Shaping a minibinder against a Nitrosomonas PAS domain protein

The surface we are covering is mostly a face of beta sheet, where isoleucines, methionines and tyrosines lie among polar side chains, with loops and helices around the rim. It belongs to a PAS domain S-box-containing protein from Nitrosomonas, and our binder is a 63-residue miniprotein that lays two strands and a long loop against it. None of these binders has been made or assayed, so every structure and binding effect is a prediction.

Here is the target, possibly one domain of the full protein: MNITSENTAELYDSRLQLRNKTTPVTLILTENGTVIESNEKSEKLLGLTIGKTGRKHISSLIPLLTEIDLLEKGNERVNPYLRFLSRIGHRFKVTGAQGRELSCLLYFSDIEYDNQHLIMVMIHPA

And here is the starting binder: MTLKEYYEKYSARGYKPVAVLLRRGGREALVIAFPREDDPENLIVIPVQPVDAYTDEELRLLQ

A model of the two together, with the target as the first chain:
Amino acid sequence: MNITSENTAELYDSRLQLRNKTTPVTLILTENGTVIESNEKSEKLLGLTIGKTGRKHISSLIPLLTEIDLLEKGNERVNPYLRFLSRIGHRFKVTGAQGRELSCLLYFSDIEYDNQHLIMVMIHPA
Amino acid sequence: MTLKEYYEKYSARGYKPVAVLLRRGGREALVIAFPREDDPENLIVIPVQPVDAYTDEELRLLQ
Repeated sequence: MNITSENTAELYDSRLQLRNKTTPVTLILTENGTVIESNEKSEKLLGLTIGKTGRKHISSLIPLLTEIDLLEKGNERVNPYLRFLSRIGHRFKVTGAQGRELSCLLYFSDIEYDNQHLIMVMIHPA
Repeated sequence: MTLKEYYEKYSARGYKPVAVLLRRGGREALVIAFPREDDPENLIVIPVQPVDAYTDEELRLLQ
């Protein structure tokens, strides 16, 4: 009982409270590919600090995105070729913390909030 | 459908929720998804809502 009342404010700091051992690495991107949010696991795996000057572009983390567009041309949705690669289990090269090369499965989802189209990316080391 | 209802529906099927705090706009929101371990490409993303749309009980489900 005492613990419950003390933790009410901490539930709104979801980054700290939602960091758990089974949560996949997750990023939120703008349509330009800028990483604007991440969970704690992404900071450890990828060496990110979402603290702001110098927000990373997703292509610095996923080199294939220097060659393939994140979005379908003319549409507010993830490039269907990326979704196809995810569906068939393609292992993307991902640049991890300290420049470590990782091999990962990636999963992209379109999200909408406040009339903005954003992209969620889940990253699973293979 | 409420977050509790999503959780009850999907937790029995092996989904584990993922949440990311989104600080875009004037109010903080939670992006919540239910990845399916054996088919994570077909993940369920629920409608994005401000954090204050959820009860404390609901937020504890996300831990």

Each step makes one or two replacements in the parent, meaning the best design so far, and is compared with it. Replacements always refer to the binder.

We begin with P50H, in the long loop, where the proline only grazes target Y113. By the model, this variant is far less likely to bind. It has no reliable placement on the target, and such a faint contact hardly explains why. Perhaps the rigid proline helps shape the loop.

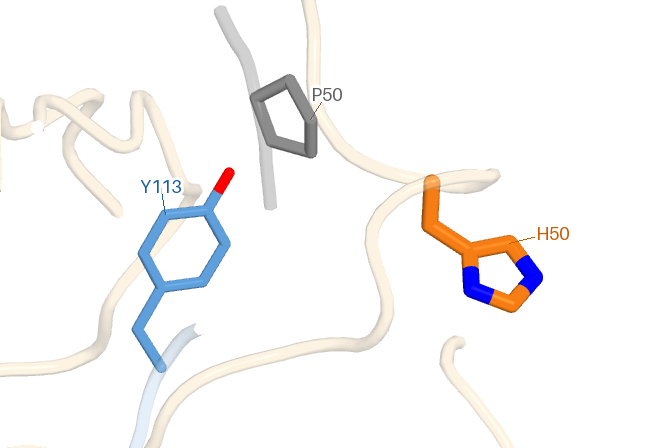
P50H beside target Y113, laid onto the parent's pose, with the old side chain gray, the new one orange and target residues blue. These views use one predicted model apiece and draw its polar contacts as dashes; the text counts only contacts that most of the models share.

Next is R23W, in the first strand. The arginine rests against target E37 and forms a salt bridge with it, alongside a backbone hydrogen bond. The replacement is expected to reduce affinity sharply. No convincing complex emerges, plausibly because a bulky, neutral ring cannot replace a positive charge beside an acid.

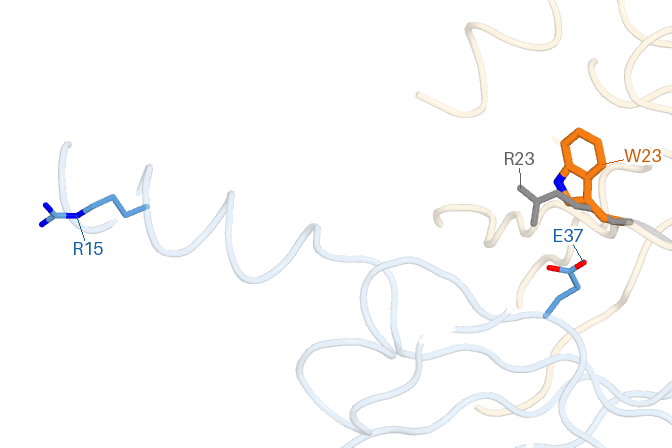
R23W with target R15 and E37.

L22A/A33D changes both strands: binder L22 lies against target Y113 and L118, and binder A33 against target M120. The pair is much less likely to bind, by the model, and its position on the target is uncertain. Either the lost leucine bulk or a charge beside methionine could be responsible.

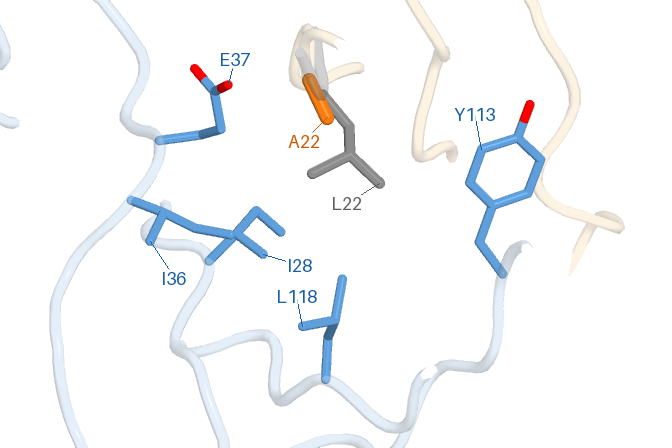
L22A, overlaid on the parent's pose, with target I28, I36, E37, Y113 and L118.

Now take V31F, in the second strand, where valine meets target I28 and I111. We expect reduced affinity. The phenylalanine keeps both partners and adds target M120, but the binder shifts, and its V18, V20 and L22 lose target P24, I28 and L118, respectively. The ring seems to prop the neighboring strand away.

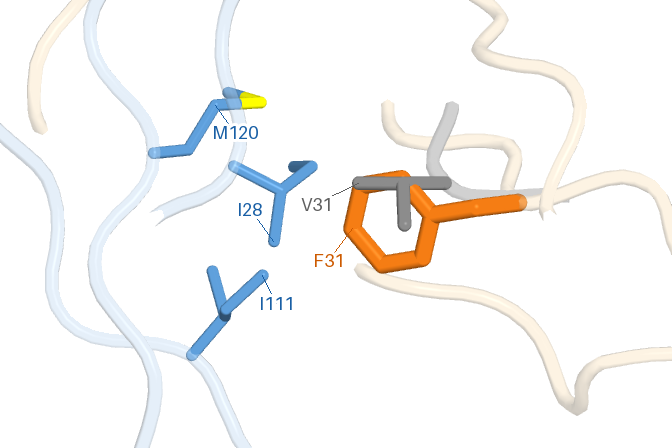
V31F among target I28, I111 and M120.

On the same strand, A29V replaces an alanine that sits against target Y113. The model makes binding far less likely and cannot place the binder with confidence. There may be room here for one methyl group but not for a branched side chain.

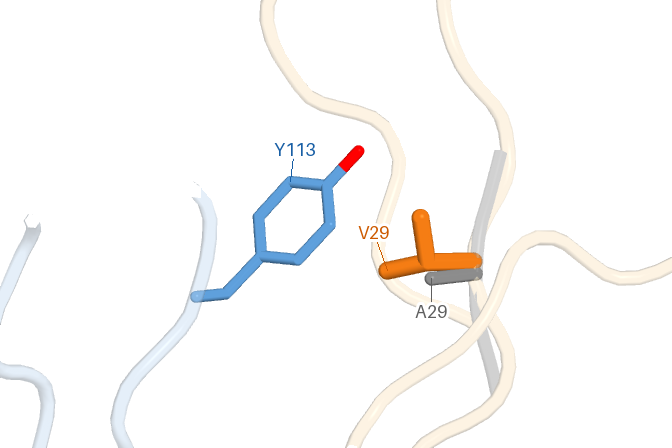
A29V next to target Y113.

L22S returns to the leucine that contacts target Y113 and L118, this time alone. A large reduction in affinity is expected, with no dependable bound arrangement. Serine and alanine both remove most of the leucine, which suggests that this patch needs its hydrophobic bulk.

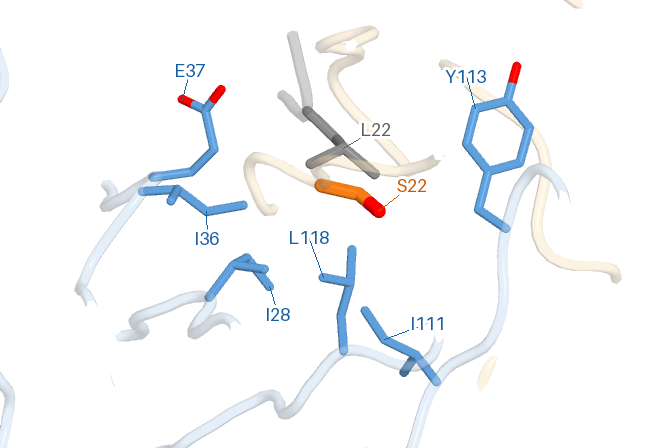
L22S, overlaid on the parent's pose, with target residues including I111, Y113 and L118.

With V20F we change a first-strand valine nestled among target T26, I28, E37 and S38. This design is less likely to bind, by the model. The ring keeps T26 and I28 but trades the other two for target M120, while binder V31 loses target I28. The compact valine probably fits this spot more closely.

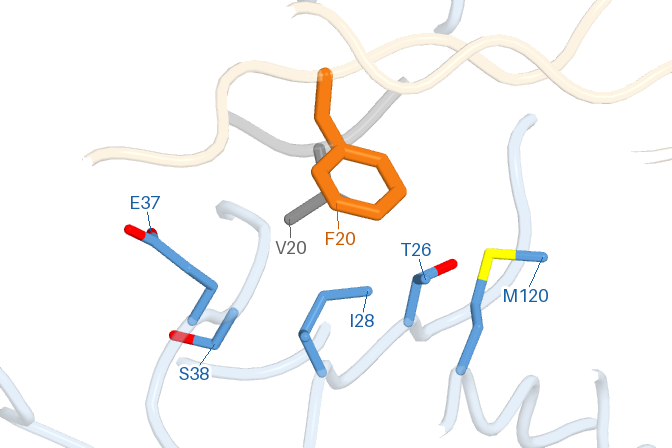
V20F with target T26, I28, E37, S38 and M120.

P35W sits toward the end of the second strand, where proline touches target M122. The replacement is expected to enhance affinity. Tryptophan retains M122 and reaches T23 and P24 in a target loop, although binder V18 gives up P24. A broad ring apparently suits this edge, where it can span sheet and loop. We carry P35W forward.

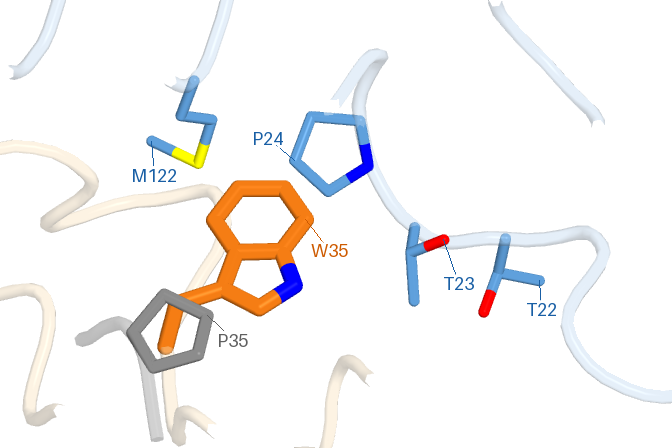
P35W with target T22, T23, P24 and M122.

In E28Q/Q63N, the second-strand glutamate only brushes target A9, and the terminal glutamine brushes target R15, L16 and R19. Predicted affinity is about the same. Binder Q28 skims target S5, E6 and A9, while binder N63 rests on target L16 and hydrogen-bonds to R19. These peripheral contacts seem to add little overall, and the parent stays.

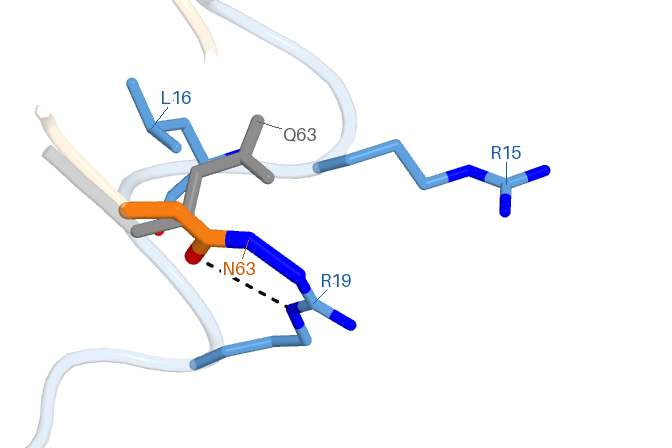
Q63N near target R15, L16 and R19.

V48I lengthens a loop valine that lies against target I111 and Y113. By the model, binding becomes less likely. Isoleucine has the same partners, and binder V18 and L21 even gain target P24 and A9, respectively, so the contacts do not explain the decline.

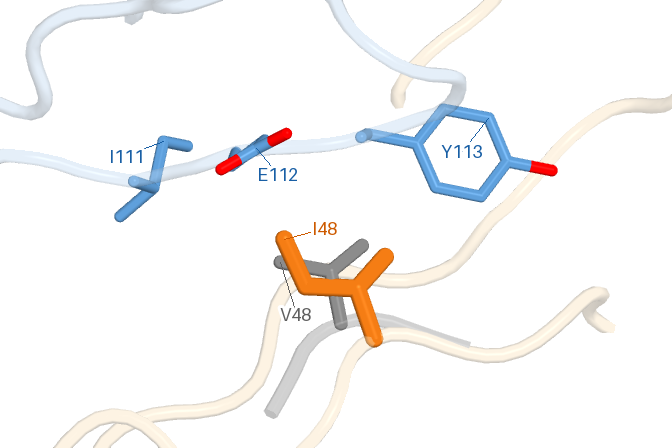
V48I beside target I111, E112 and Y113.

Then comes R23F/R60V. In this parent, binder R23 has a salt bridge to target D13 and its backbone bond to target E37, while binder R60, in the second helix, has no consistent partner. The pair is expected to reduce affinity greatly. The backbone bond survives, and binder V60 and R24 settle against target L11 and Q116, respectively, but the salt bridge is gone. Given R23W, losing that arginine is the likelier cause, though R60V may contribute.

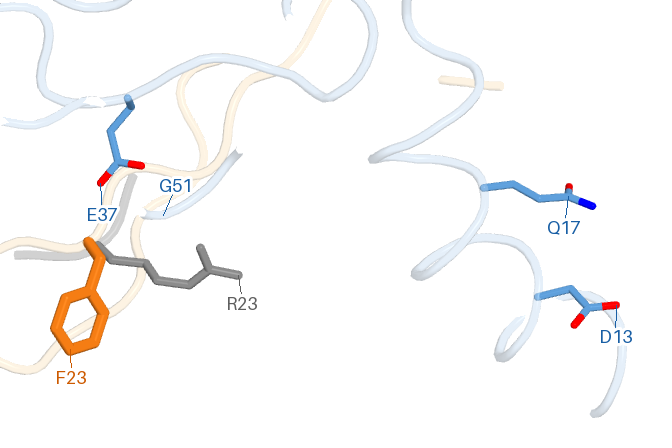
R23F with target D13, Q17, E37 and G51.

L43P replaces a loop leucine resting on target M122. The variant is more likely to bind, by the model. Proline keeps that contact, the binder shifts, and its V31 loses target M120. No new contact accounts for the gain; proline may stiffen the loop in a useful shape. The parent now carries P35W/L43P.

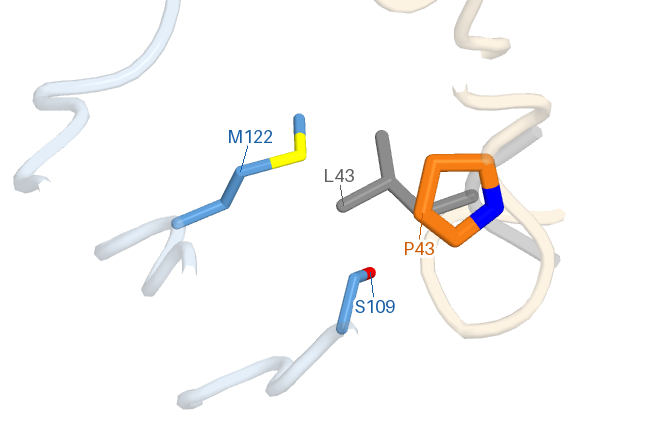
L43P near target S109 and M122.

On that background we try E28R/V48I. Binder E28 has no lasting contact, and binder V48 now meets only target Y113. Together, the replacements are expected to enhance affinity. The arginine forms a salt bridge with target D13, the isoleucine spans target I111 and Y113, and binder W35 gains contact with target T23. Since V48I alone was unfavorable earlier, the charge pair is an attractive explanation, but the pose has since moved and neither replacement is isolated here. Both join the parent.

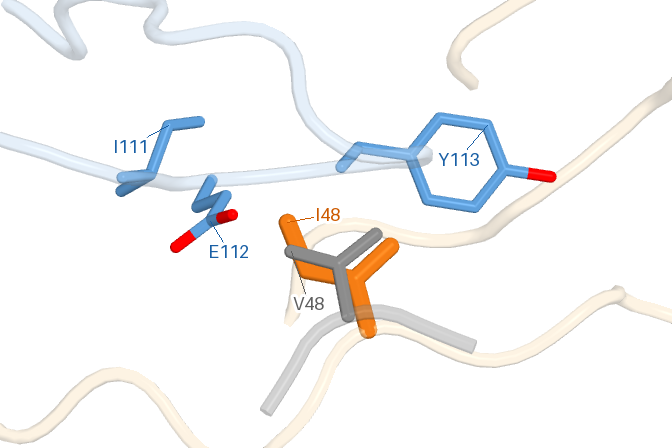
V48I, made together with E28R, beside target I111, E112 and Y113.

I48A trims that same isoleucine, which spans target I111 and Y113. The model finds binding less likely. Alanine holds only Y113; binder V45 also loses target I111, and binder W35 loses target T23 and M122. Some bulk here probably helps seat the loop and the strand before it.

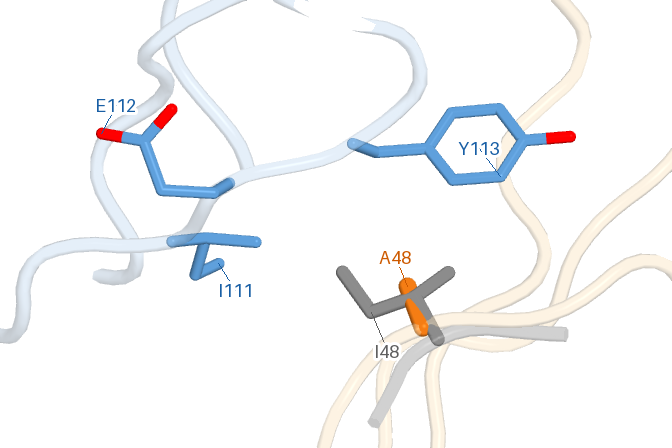
I48A with target I111, E112 and Y113.

Back on the first strand, L21M replaces a leucine that leans on target D13. Expected affinity is essentially unchanged. The methionine merely grazes target E37, suggesting that the leucine's contact matters little. We keep the parent.

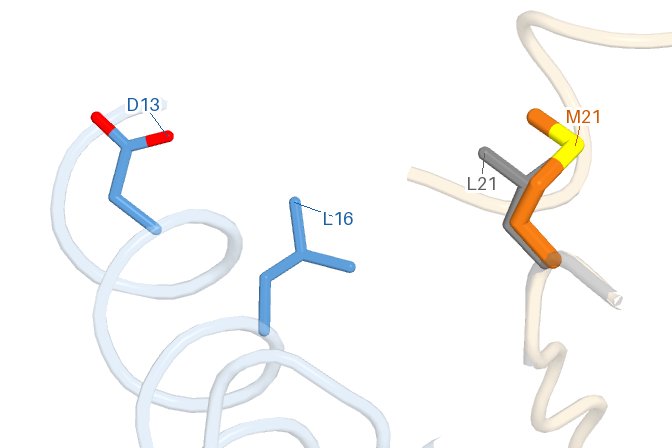
L21M near target D13 and L16.

A33E changes the second-strand alanine facing target M120. This design is far less likely to bind, by the model. Glutamate still touches M120 and hydrogen-bonds to target S109. Other contacts appear, including binder L22 with target I28, but binder V20 loses target E37 and S38, and binder W35 loses target T22. Burying a larger, charged group probably costs more than the hydrogen bond repays, which also fits the pair containing A33D.

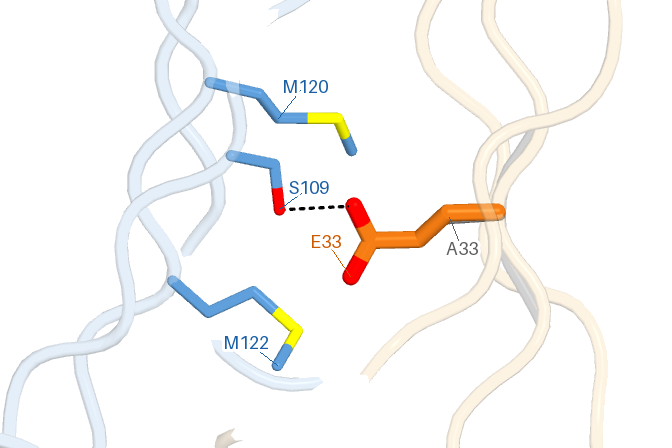
A33E among target S109, M120 and M122.

V18M/W35M alters a first-strand valine touching target T23 and the tryptophan that now covers target T22, T23, P24, M122 and H124. The combination is expected to reduce affinity. Binder M18 reaches target T23, P24 and M120, and binder P17 and A19 gain backbone hydrogen bonds to target T22 and T23, respectively. However, binder M35 keeps only P24 and M122, binder V20 loses target E37 and S38, and binder V31 loses target I28. The missing ring may be the cause, although crowding by the longer residue at 18 is also possible.

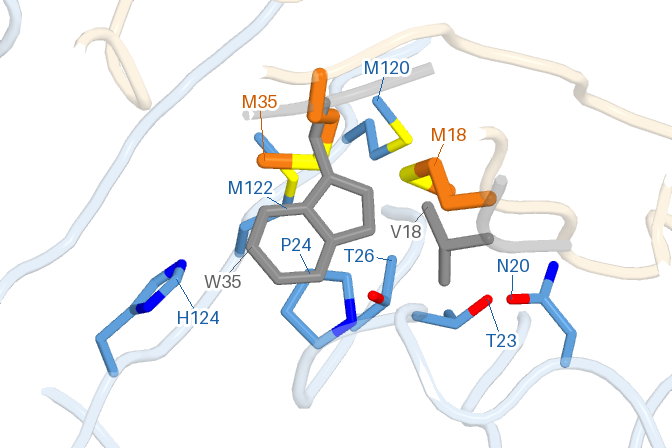
V18M/W35M with target residues including T23, P24, M120, M122 and H124.

The best design overall carries E28R/P35W/L43P/V48I and, by the model, is far more likely to bind than the start, with a confidently predicted interface.

Its sequence is: MTLKEYYEKYSARGYKPVAVLLRRGGRRALVIAFWREDDPENPIVIPIQPVDAYTDEELRLLQ

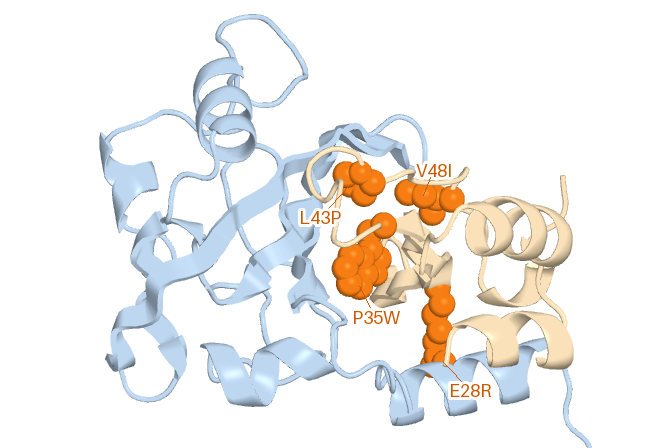
The whole final complex, with the target pale blue, the binder pale orange and the side chains that differ from the start as orange spheres.

So what does this target want? The predictions favor a closely fitted, nonpolar center: binder V20 and V31 around target I28, L22 against target Y113 and L118, and alanines at 29 and 33 facing target Y113 and M120. At the edge, they favor tryptophan at binder position 35, bridging target M122 and the loop from T22 to P24. Near target D13 and E37, they favor arginine at binder position 23, with its backbone hydrogen bond, and probably another at 28. In the binder's long loop, they favor prolines at 43 and 50 and a branched hydrophobic residue at 48 against target I111 and Y113, where the choice between valine and isoleucine may depend on context.

The predictions argue against aromatic rings at binder positions 20, 23 and 31, branching at 29, an acid at 33, and shrinking 22 or 48. Across this surface, they tend to favor preserving the central fit and charge pairing over adding contacts that disturb them.